# Fitting a minibinder to a tail protein

An exposed protein surface poses a chemical trade-off: covering its nonpolar groups releases water favorably, but covering its charged and polar groups is costly unless they find new partners. The target here, a tail protein from metagenomes (possibly a single domain of it), presented both kinds across several strands and loops.

Target sequence: MARVTRTITSDAFTDPVKLSGYFNLSISGTWTGTITVQRSFDLGDTWHDVDTFTANTEEYGLEPEHTNAVYYRIGAKSSAFTGGSCNLRLSN

Starting 90-residue minibinder: SSMSRAEILELAYEISDKLGSRVSRRMLAAVAQLPGQRLVPPGGEGERVEWTPEVLERMLEVAIEDPKFSPEQRASARRLLERVRRRRAS

Structure prediction before any mutation:
């Protein structure tokens, strides 16, 4: 079972979490800006954007790879968080 | 005319790249009805998709009509669906 959470008030990401198959994401709170989901195929050395959100949401995600470690994080890229407090969760 | 496992996974990643990490409830419901798929309700951690050409096609068919995706995402889904259908037919 894998789970990361973070409440952000500025540009920041959750800690990385290893995910495979179906997973859940949650964005909640009173905030403005753009939240980005990223993944890494190289153990956190480089990160690729895979989705963005500008409002609260509850979503199912899907990581196609089942055999190799793929890491995910969710947060706000440089200058993307513009106000408020945002609760972030990735879990599987 | 079968697709290799590597080709199927490559197309699954193209879907993920074009449509984002998300899977809509409509896509989940549609995949759950396919033979050999076991969809665990929300919170079923670690449950995987058994990737097949049928799954690729069905996800794309649903995505094309799903208002959760932008017009650009739906157009990409349509192009990917054409590629999947061509590969299945050959």
């Amino acid at each position: 079972m894998a789970r990361v959470t973070r409440t952000i008030t500025s540009d920041a990401f959750t800690d990385p979490v290893k995910l495979s198959g179906y997973f859940n994401l949650s964005i909640s709170g009173t905030w403005t800006g753009t939240i980005t989901v990223q993944r890494s195929f190289d153990l956190g050395d480089t990160w690729h954007d895979v989705d963005t959100f500008t409002a609260n949401t509850e979503e199912y995600g899907l990581e196609p790879e089942h055999t190799n470690a793929v890491y995910y994080r969710i947060g706000a890229k440089s200058s993307a968080f513009t106000g408020g407090s945002c609760n972030l969760r990735l879990s599987n | 005319s079968s697709m290799s496992r590597a080709e199927i996974l490559e197309l699954a990643y193209e879907i993920s790249d074009k449509l984002g990490s998300r899977v809509s409830r409509r896509m989940l419901a549609a995949v759950a009805q396919l033979p050999g798929q076991r969809l665990v309700p929300p919170g079923g951690e670690g449950e995987r998709v058994e990737w097949t050409p049928e799954v690729l096609e069905r996800m794309l068919e649903v995505a094309i009509e799903d208002p959760k995706f932008s017009p650009e995402q739906r157009a990409s889904a349509r192009r990917l669906l054409e590629r999947v259908r061509r590969r299945r037919a050959s």

All structures and binding effects were computed estimates, untested by experiment. Each step mutated the best design so far, called the working design. Target residues are labelled as such, and all others belong to the binder.

## 1. E45D and M59F

Loop residue E45 lay against target M1 and N92, and M59, in helix 3, against target L62. With E45D and M59F, the complex was predicted to be about as stable as before, so the working design stayed.

D45 only grazed target N92, while F59 still covered target L62. The backbone hydrogen bond between S21 and target V50 disappeared, suggesting that it was dispensable.

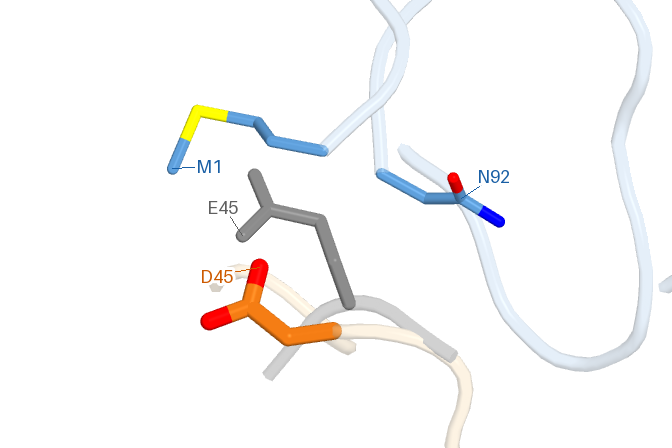
E45D near target M1 and N92, with the old side chain gray, the new one orange and target residues blue. Here and below, any dashes link polar atoms that lie close in one sampled model; only those that persist from model to model count as bonds in the text.

## 2. R22K and V23N

In the loop after helix 1, R22 formed a salt bridge with target D51 and contacted target T52 and F53. V23 paired its backbone with target Y60 and touched target L62. The R22K/V23N variant was predicted to bind less strongly than the working design.

K22 kept the salt bridge, but N23 made only glancing contact, and S21 lost its backbone bonds. Polar asparagine may have suited the nonpolar neighborhood poorly, loosening the loop.

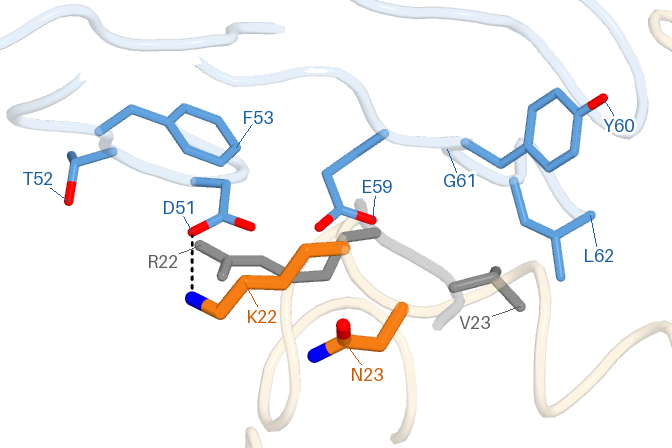
R22K and V23N with target D51, F53, Y60 and L62.

## 3. E45D and V49G

E45D, beside target M1 and N92, returned with V49G, which removed a loop side chain resting on target Y22 and L62. The computed effect was to reduce binding.

Neither new residue held a lasting contact, and E47 lost its backbone bond to target Y22. Since E45D had been tolerated in step 1, the likelier cause was glycine, which offers little packing surface and makes loops floppier.

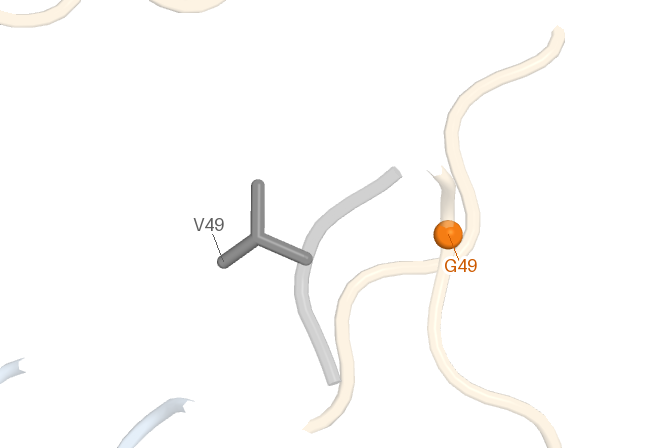
V49G, with the old binder laid onto the new pose and no target residue close enough to draw.

## 4. E47K and V49E

Loop residue E47 shared a backbone hydrogen bond with target Y22, while V49 covered target Y22 and L62. In the predictions, E47K with V49E performed worse than the working design.

K47 lost that bond, and E49 reached target Y22 but no longer target L62. Placing a carboxylate on a nonpolar patch plausibly contributed, because charges resist losing their water.

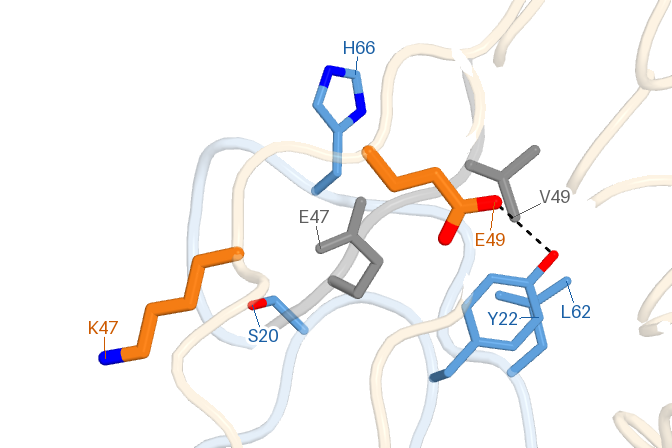
V49E and E47K with target S20, Y22, L62 and H66.

## 5. Y13D and L19G

In helix 1, Y13 nestled among target R39, F41, E63, P64 and E65, hydrogen-bonding to target E63 and the target E65 backbone. L19 merely brushed target D51. Given Y13D and L19G, the complex was expected to be far less stable.

The binder could not be placed reliably. Aspartate probably sacrificed the ring's packing while bringing negative charge toward two glutamates, and glycine may also have weakened the helix.

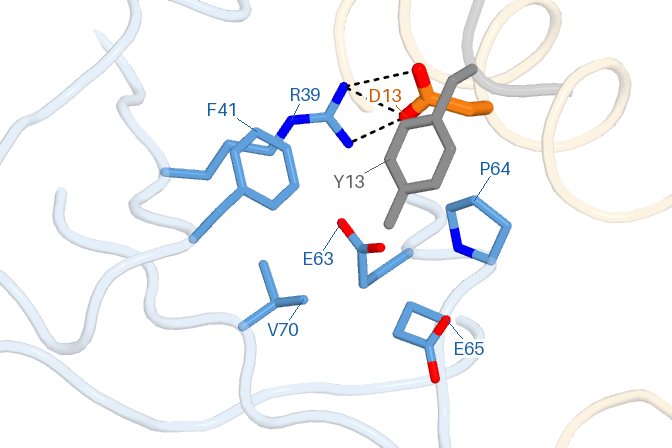
Y13D with target R39, F41, E63, P64 and E65.

## 6. S21W and W51F

Loop residue S21 made backbone bonds with target V50 and L62. W51, also in a loop, covered target L62 and P64 and hydrogen-bonded to the latter's backbone. The S21W/W51F variant was modelled as binding far less strongly.

No trustworthy arrangement emerged. Tryptophan may have been too bulky where the backbones met, and phenylalanine lacks the ring NH with which tryptophan donates a hydrogen bond.

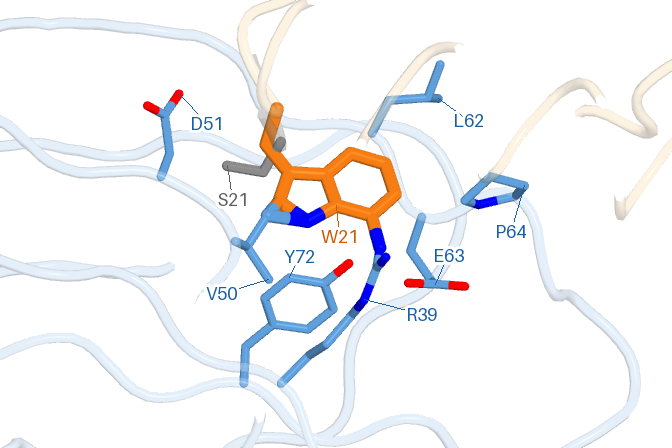
S21W with target R39, V50, L62 and Y72.

## 7. A12D and R48W

A12, in helix 1, sat against target P64, and loop residue R48 against target H66. Together, A12D and R48W sharply reduced predicted binding.

The binder's position was too uncertain to read contacts from. One plausible cost was forcing a charge against the nonpolar proline ring, though the bulky tryptophan could also have interfered.

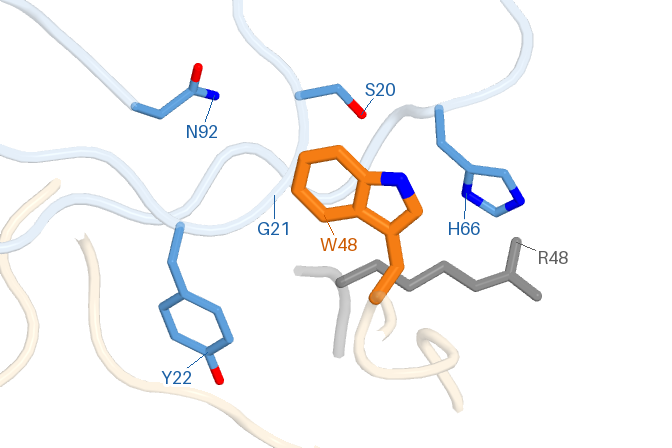
R48W with target S20, Y22 and H66.

## 8. Y13H and V49L

Y13H put a smaller ring at the site spanning target R39, F41 and E63 to E65, while V49L lengthened the side chain over target Y22 and L62. Against the target, this variant was predicted to perform worse.

H13 kept the hydrogen bond to target E63 but lost target R39 and E65. L49 retained valine's partners, yet the E47 backbone bond to target Y22 broke. Either reduced ring coverage or a displaced loop could have been responsible.

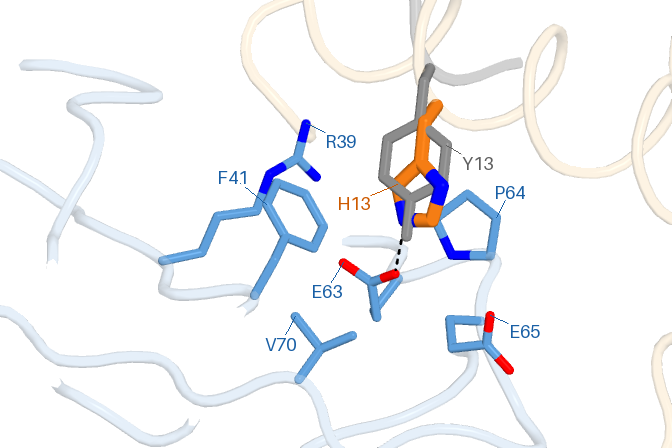
Y13H with target R39, F41, E63, P64 and E65.

## 9. R22F and V23L

R22F removed the charge paired with target D51, and V23L enlarged the residue beside target Y60 and L62. With both mutations, the modelled complex was less stable.

F22 touched a broad patch including target F23, L25, V37 and F53, and L23 kept its backbone bond. However, position 22 lost its salt bridge, as did D17 with target R39. The added packing apparently did not repay the lost polar interactions.

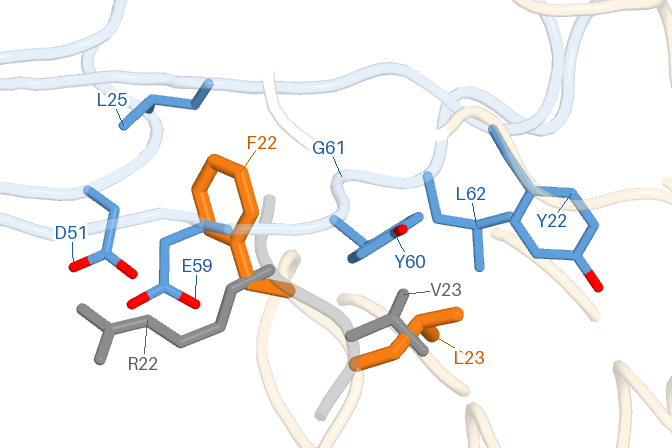
R22F and V23L with target L25, D51, Y60 and L62.

## 10. L28I and E45I

L28, in helix 2, contacted target Y22 and Y60, while E45 lay by target M1 and N92. The L28I/E45I variant was predicted to bind far more strongly, and it became the working design.

I28 kept the same partners. I45 settled against target F23, N24, Y60 and N92, and G46 gained a backbone bond with target Y22. A nonpolar side chain probably seated the loop on this aromatic surface, although neither mutation was tested alone.

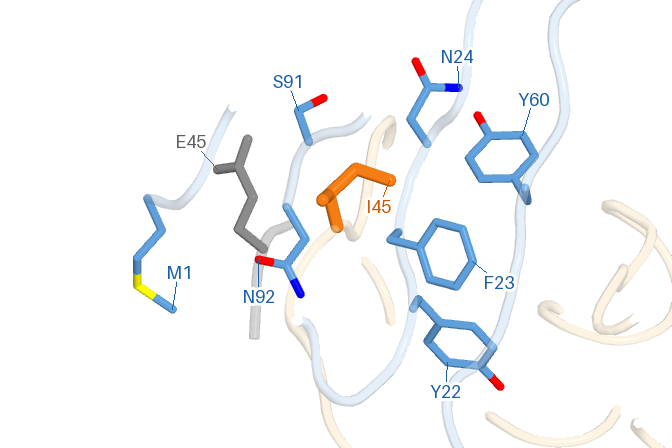
E45I with target F23, N24, Y60 and N92.

## 11. R25F and V49L

R25, in helix 2, leaned on target Y60, and V49 on target Y22 and L62. Relative to the new working design, R25F with V49L greatly reduced computed binding.

Both replacements kept their partners, but I45 lost target F23, N24 and Y60. As in step 8, V49L accompanied a disturbance elsewhere in its loop, hinting at a shape mismatch without clearing R25F.

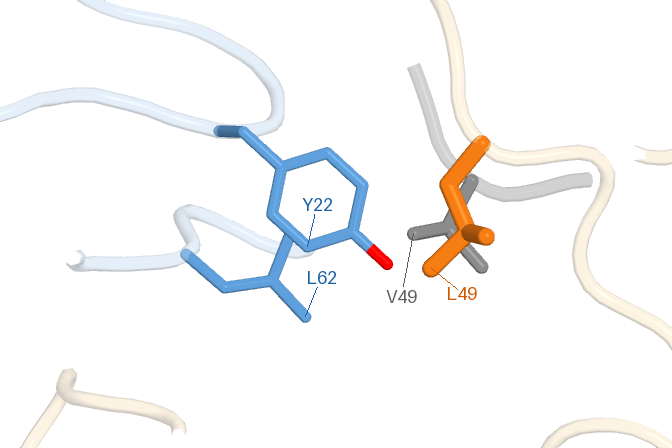
V49L with target Y22 and L62.

## 12. R22N and R48L

R22 paired with target D51 and touched target F53, while R48 rested on target H66. The R22N/R48L variant performed far worse in the predictions.

Neutral N22 lost the salt bridge. L48 still met target H66, but G46 and E47 both lost their backbone bonds to target Y22. The penalty may therefore have come from both loops.

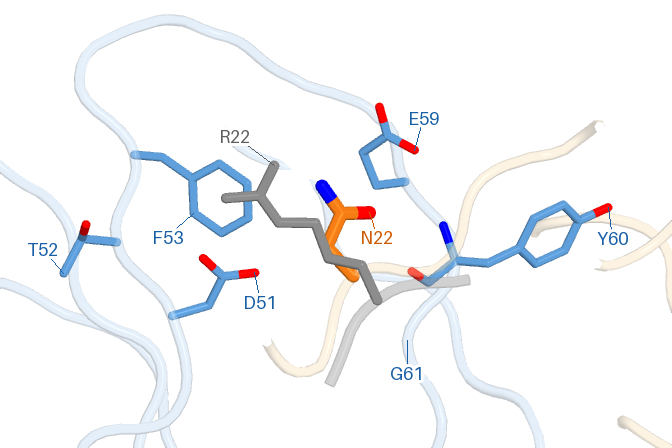
R22N with target D51, F53 and E59.

## 13. V49I and K68H

V49 covered target Y22 and L62, and loop residue K68 formed a salt bridge with target E59. Once the binder acquired V49I and K68H, the complex was predicted to be less stable.

I49 preserved valine's contacts, while H68 made a hydrogen bond to target E59. Histidine is mostly neutral, so weaker charge attraction was a plausible cause, as was extra bulk at position 49.

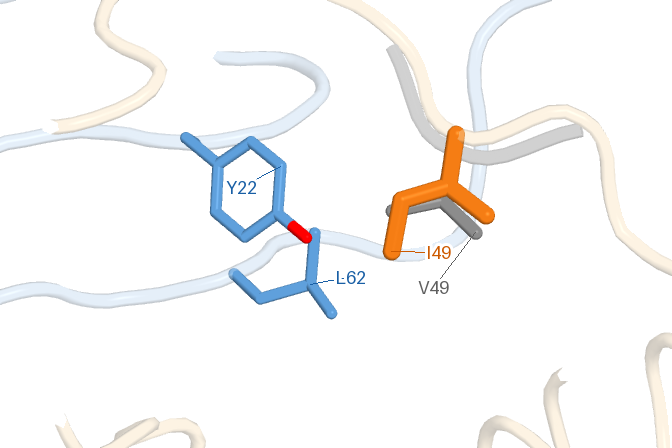
V49I with target Y22 and L62.

## 14. L9F and A12Y

L9 and A12, a turn apart in helix 1, both touched target P64. The L9F/A12Y variant was expected to bind less strongly than the working design.

F9 additionally reached target H66, and Y12 hydrogen-bonded to the target L62 backbone. Meanwhile, Y13 and W51 lost their hydrogen bonds to the target backbone. The larger rings seemingly gained contacts at their neighbors' expense.

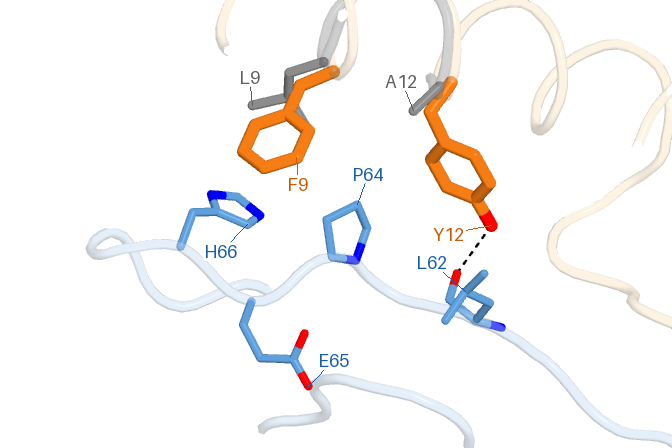
L9F and A12Y with target L62, P64, E65 and H66.

## 15. R22A and V23D

R22 engaged target D51 and F53, and V23 now lay among target Y22, Y60, G61 and L62. The predicted effect of R22A with V23D was a large drop in binding.

No dependable bound structure resulted. Alanine could not supply the salt bridge, and aspartate probably fitted badly in a nonpolar site flanked by acidic residues.

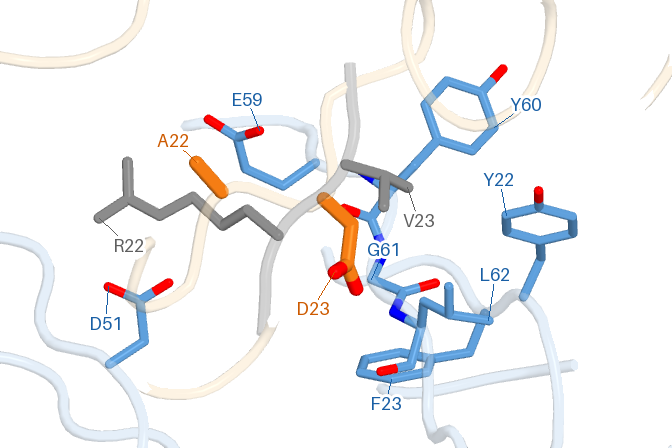
V23D and R22A laid onto the earlier design's pose, with target Y22, D51, E59, Y60 and L62.

## 16. V23K and R58A

V23K put a positive charge beside target Y22, Y60, G61 and L62, while R58A trimmed a helix 3 residue with no lasting target contact. This variant was computed to perform worse.

K23 kept the backbone bond but lost packing against target Y60 and G61, and M59 left target L62. Lysine's flexible hydrocarbon stem perhaps replaced compact valine only in part.

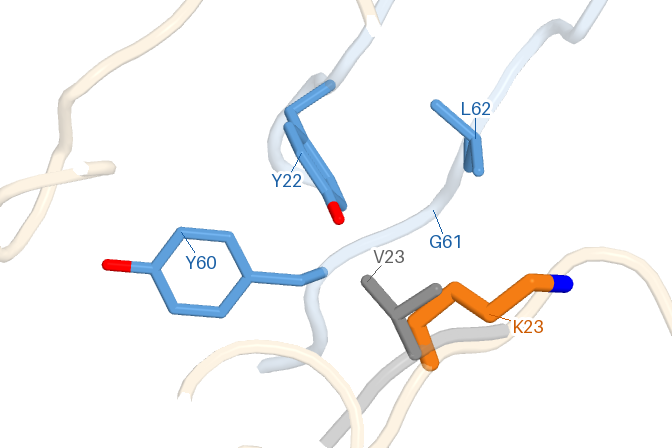
V23K with target Y22, Y60, G61 and L62.

## 17. Y13K and V23I

Y13 spanned target R39, F41 and E63 to E65, and V23 covered target Y22 and Y60 to L62. With Y13K and V23I, the modelled complex was far less stable.

The binder shifted. K13 touched only target E65, and I23 moved to target F23, V37, V50 and D51. Loss of the tyrosine anchor would fit steps 5 and 8, although V23I may have contributed.

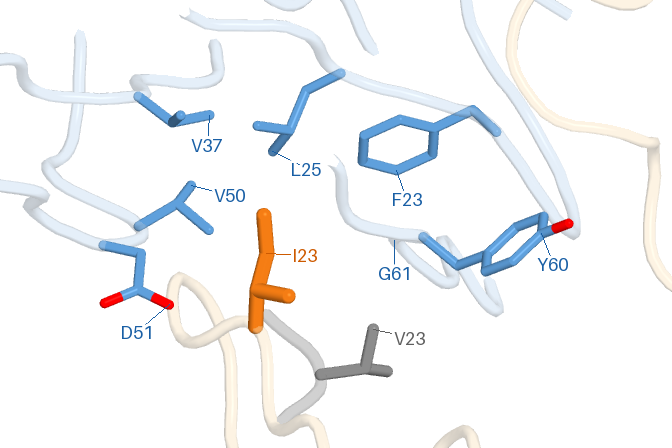
V23I, with the old binder laid onto the new pose, near target F23, V37, V50 and D51.

## 18. G20K and V40P

Loop residues G20 and V40 made only faint contact, the former with target V50 and D51 and the latter with target Y22. The G20K/V40P variant was predicted to bind more strongly, and both mutations were kept.

K20 formed a salt bridge with target D51, and P40 rested on target Y22. New hydrogen bonds joined S21 to target Y72 and V49 to target H66. Added charge attraction and a proline-stiffened loop could each have helped.

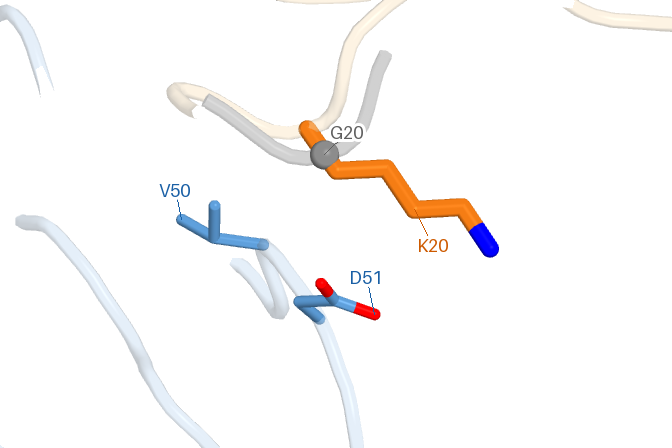
G20K with target V50 and D51.

## What this target wants from a binder

The best design carried G20K, L28I, V40P and E45I. It was predicted to bind far better than the start, with a confidently modelled interface.

Final sequence: SSMSRAEILELAYEISDKLKSRVSRRMIAAVAQLPGQRLPPPGGIGERVEWTPEVLERMLEVAIEDPKFSPEQRASARRLLERVRRRRAS

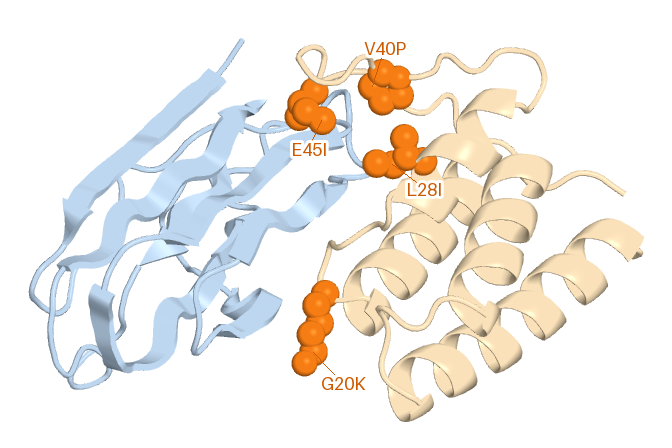
The final complex, with the target pale blue, the binder pale orange and side chains differing from the start as orange spheres.

Because mutations came in pairs, preferences at single positions remained inferences. The predictions favored tyrosine at binder position 13 for combined packing and hydrogen bonding, with L9, small A12 and W51 around target P64. They favored compact nonpolar side chains over target Y22, F23, Y60 and L62: valine at binder positions 23 and 49, isoleucine at 28 and 45, and proline at 40.

Around these, they favored complementary charges, with K20, R22 and K68 facing the acidic target residues D51 and E59, and D17 facing target R39. Small S21, together with V23, G46 and E47, supplied backbone pairing with the target's strands.

They disfavored variants that removed the positive charges at 22 or 68, replaced Y13, put charge at 12, 23 or 49, or added bulk at 12, 21, 23 or 49. Extra contacts did not appear to pay when they displaced the established salt bridges or the hydrogen bonds of Y13 and W51.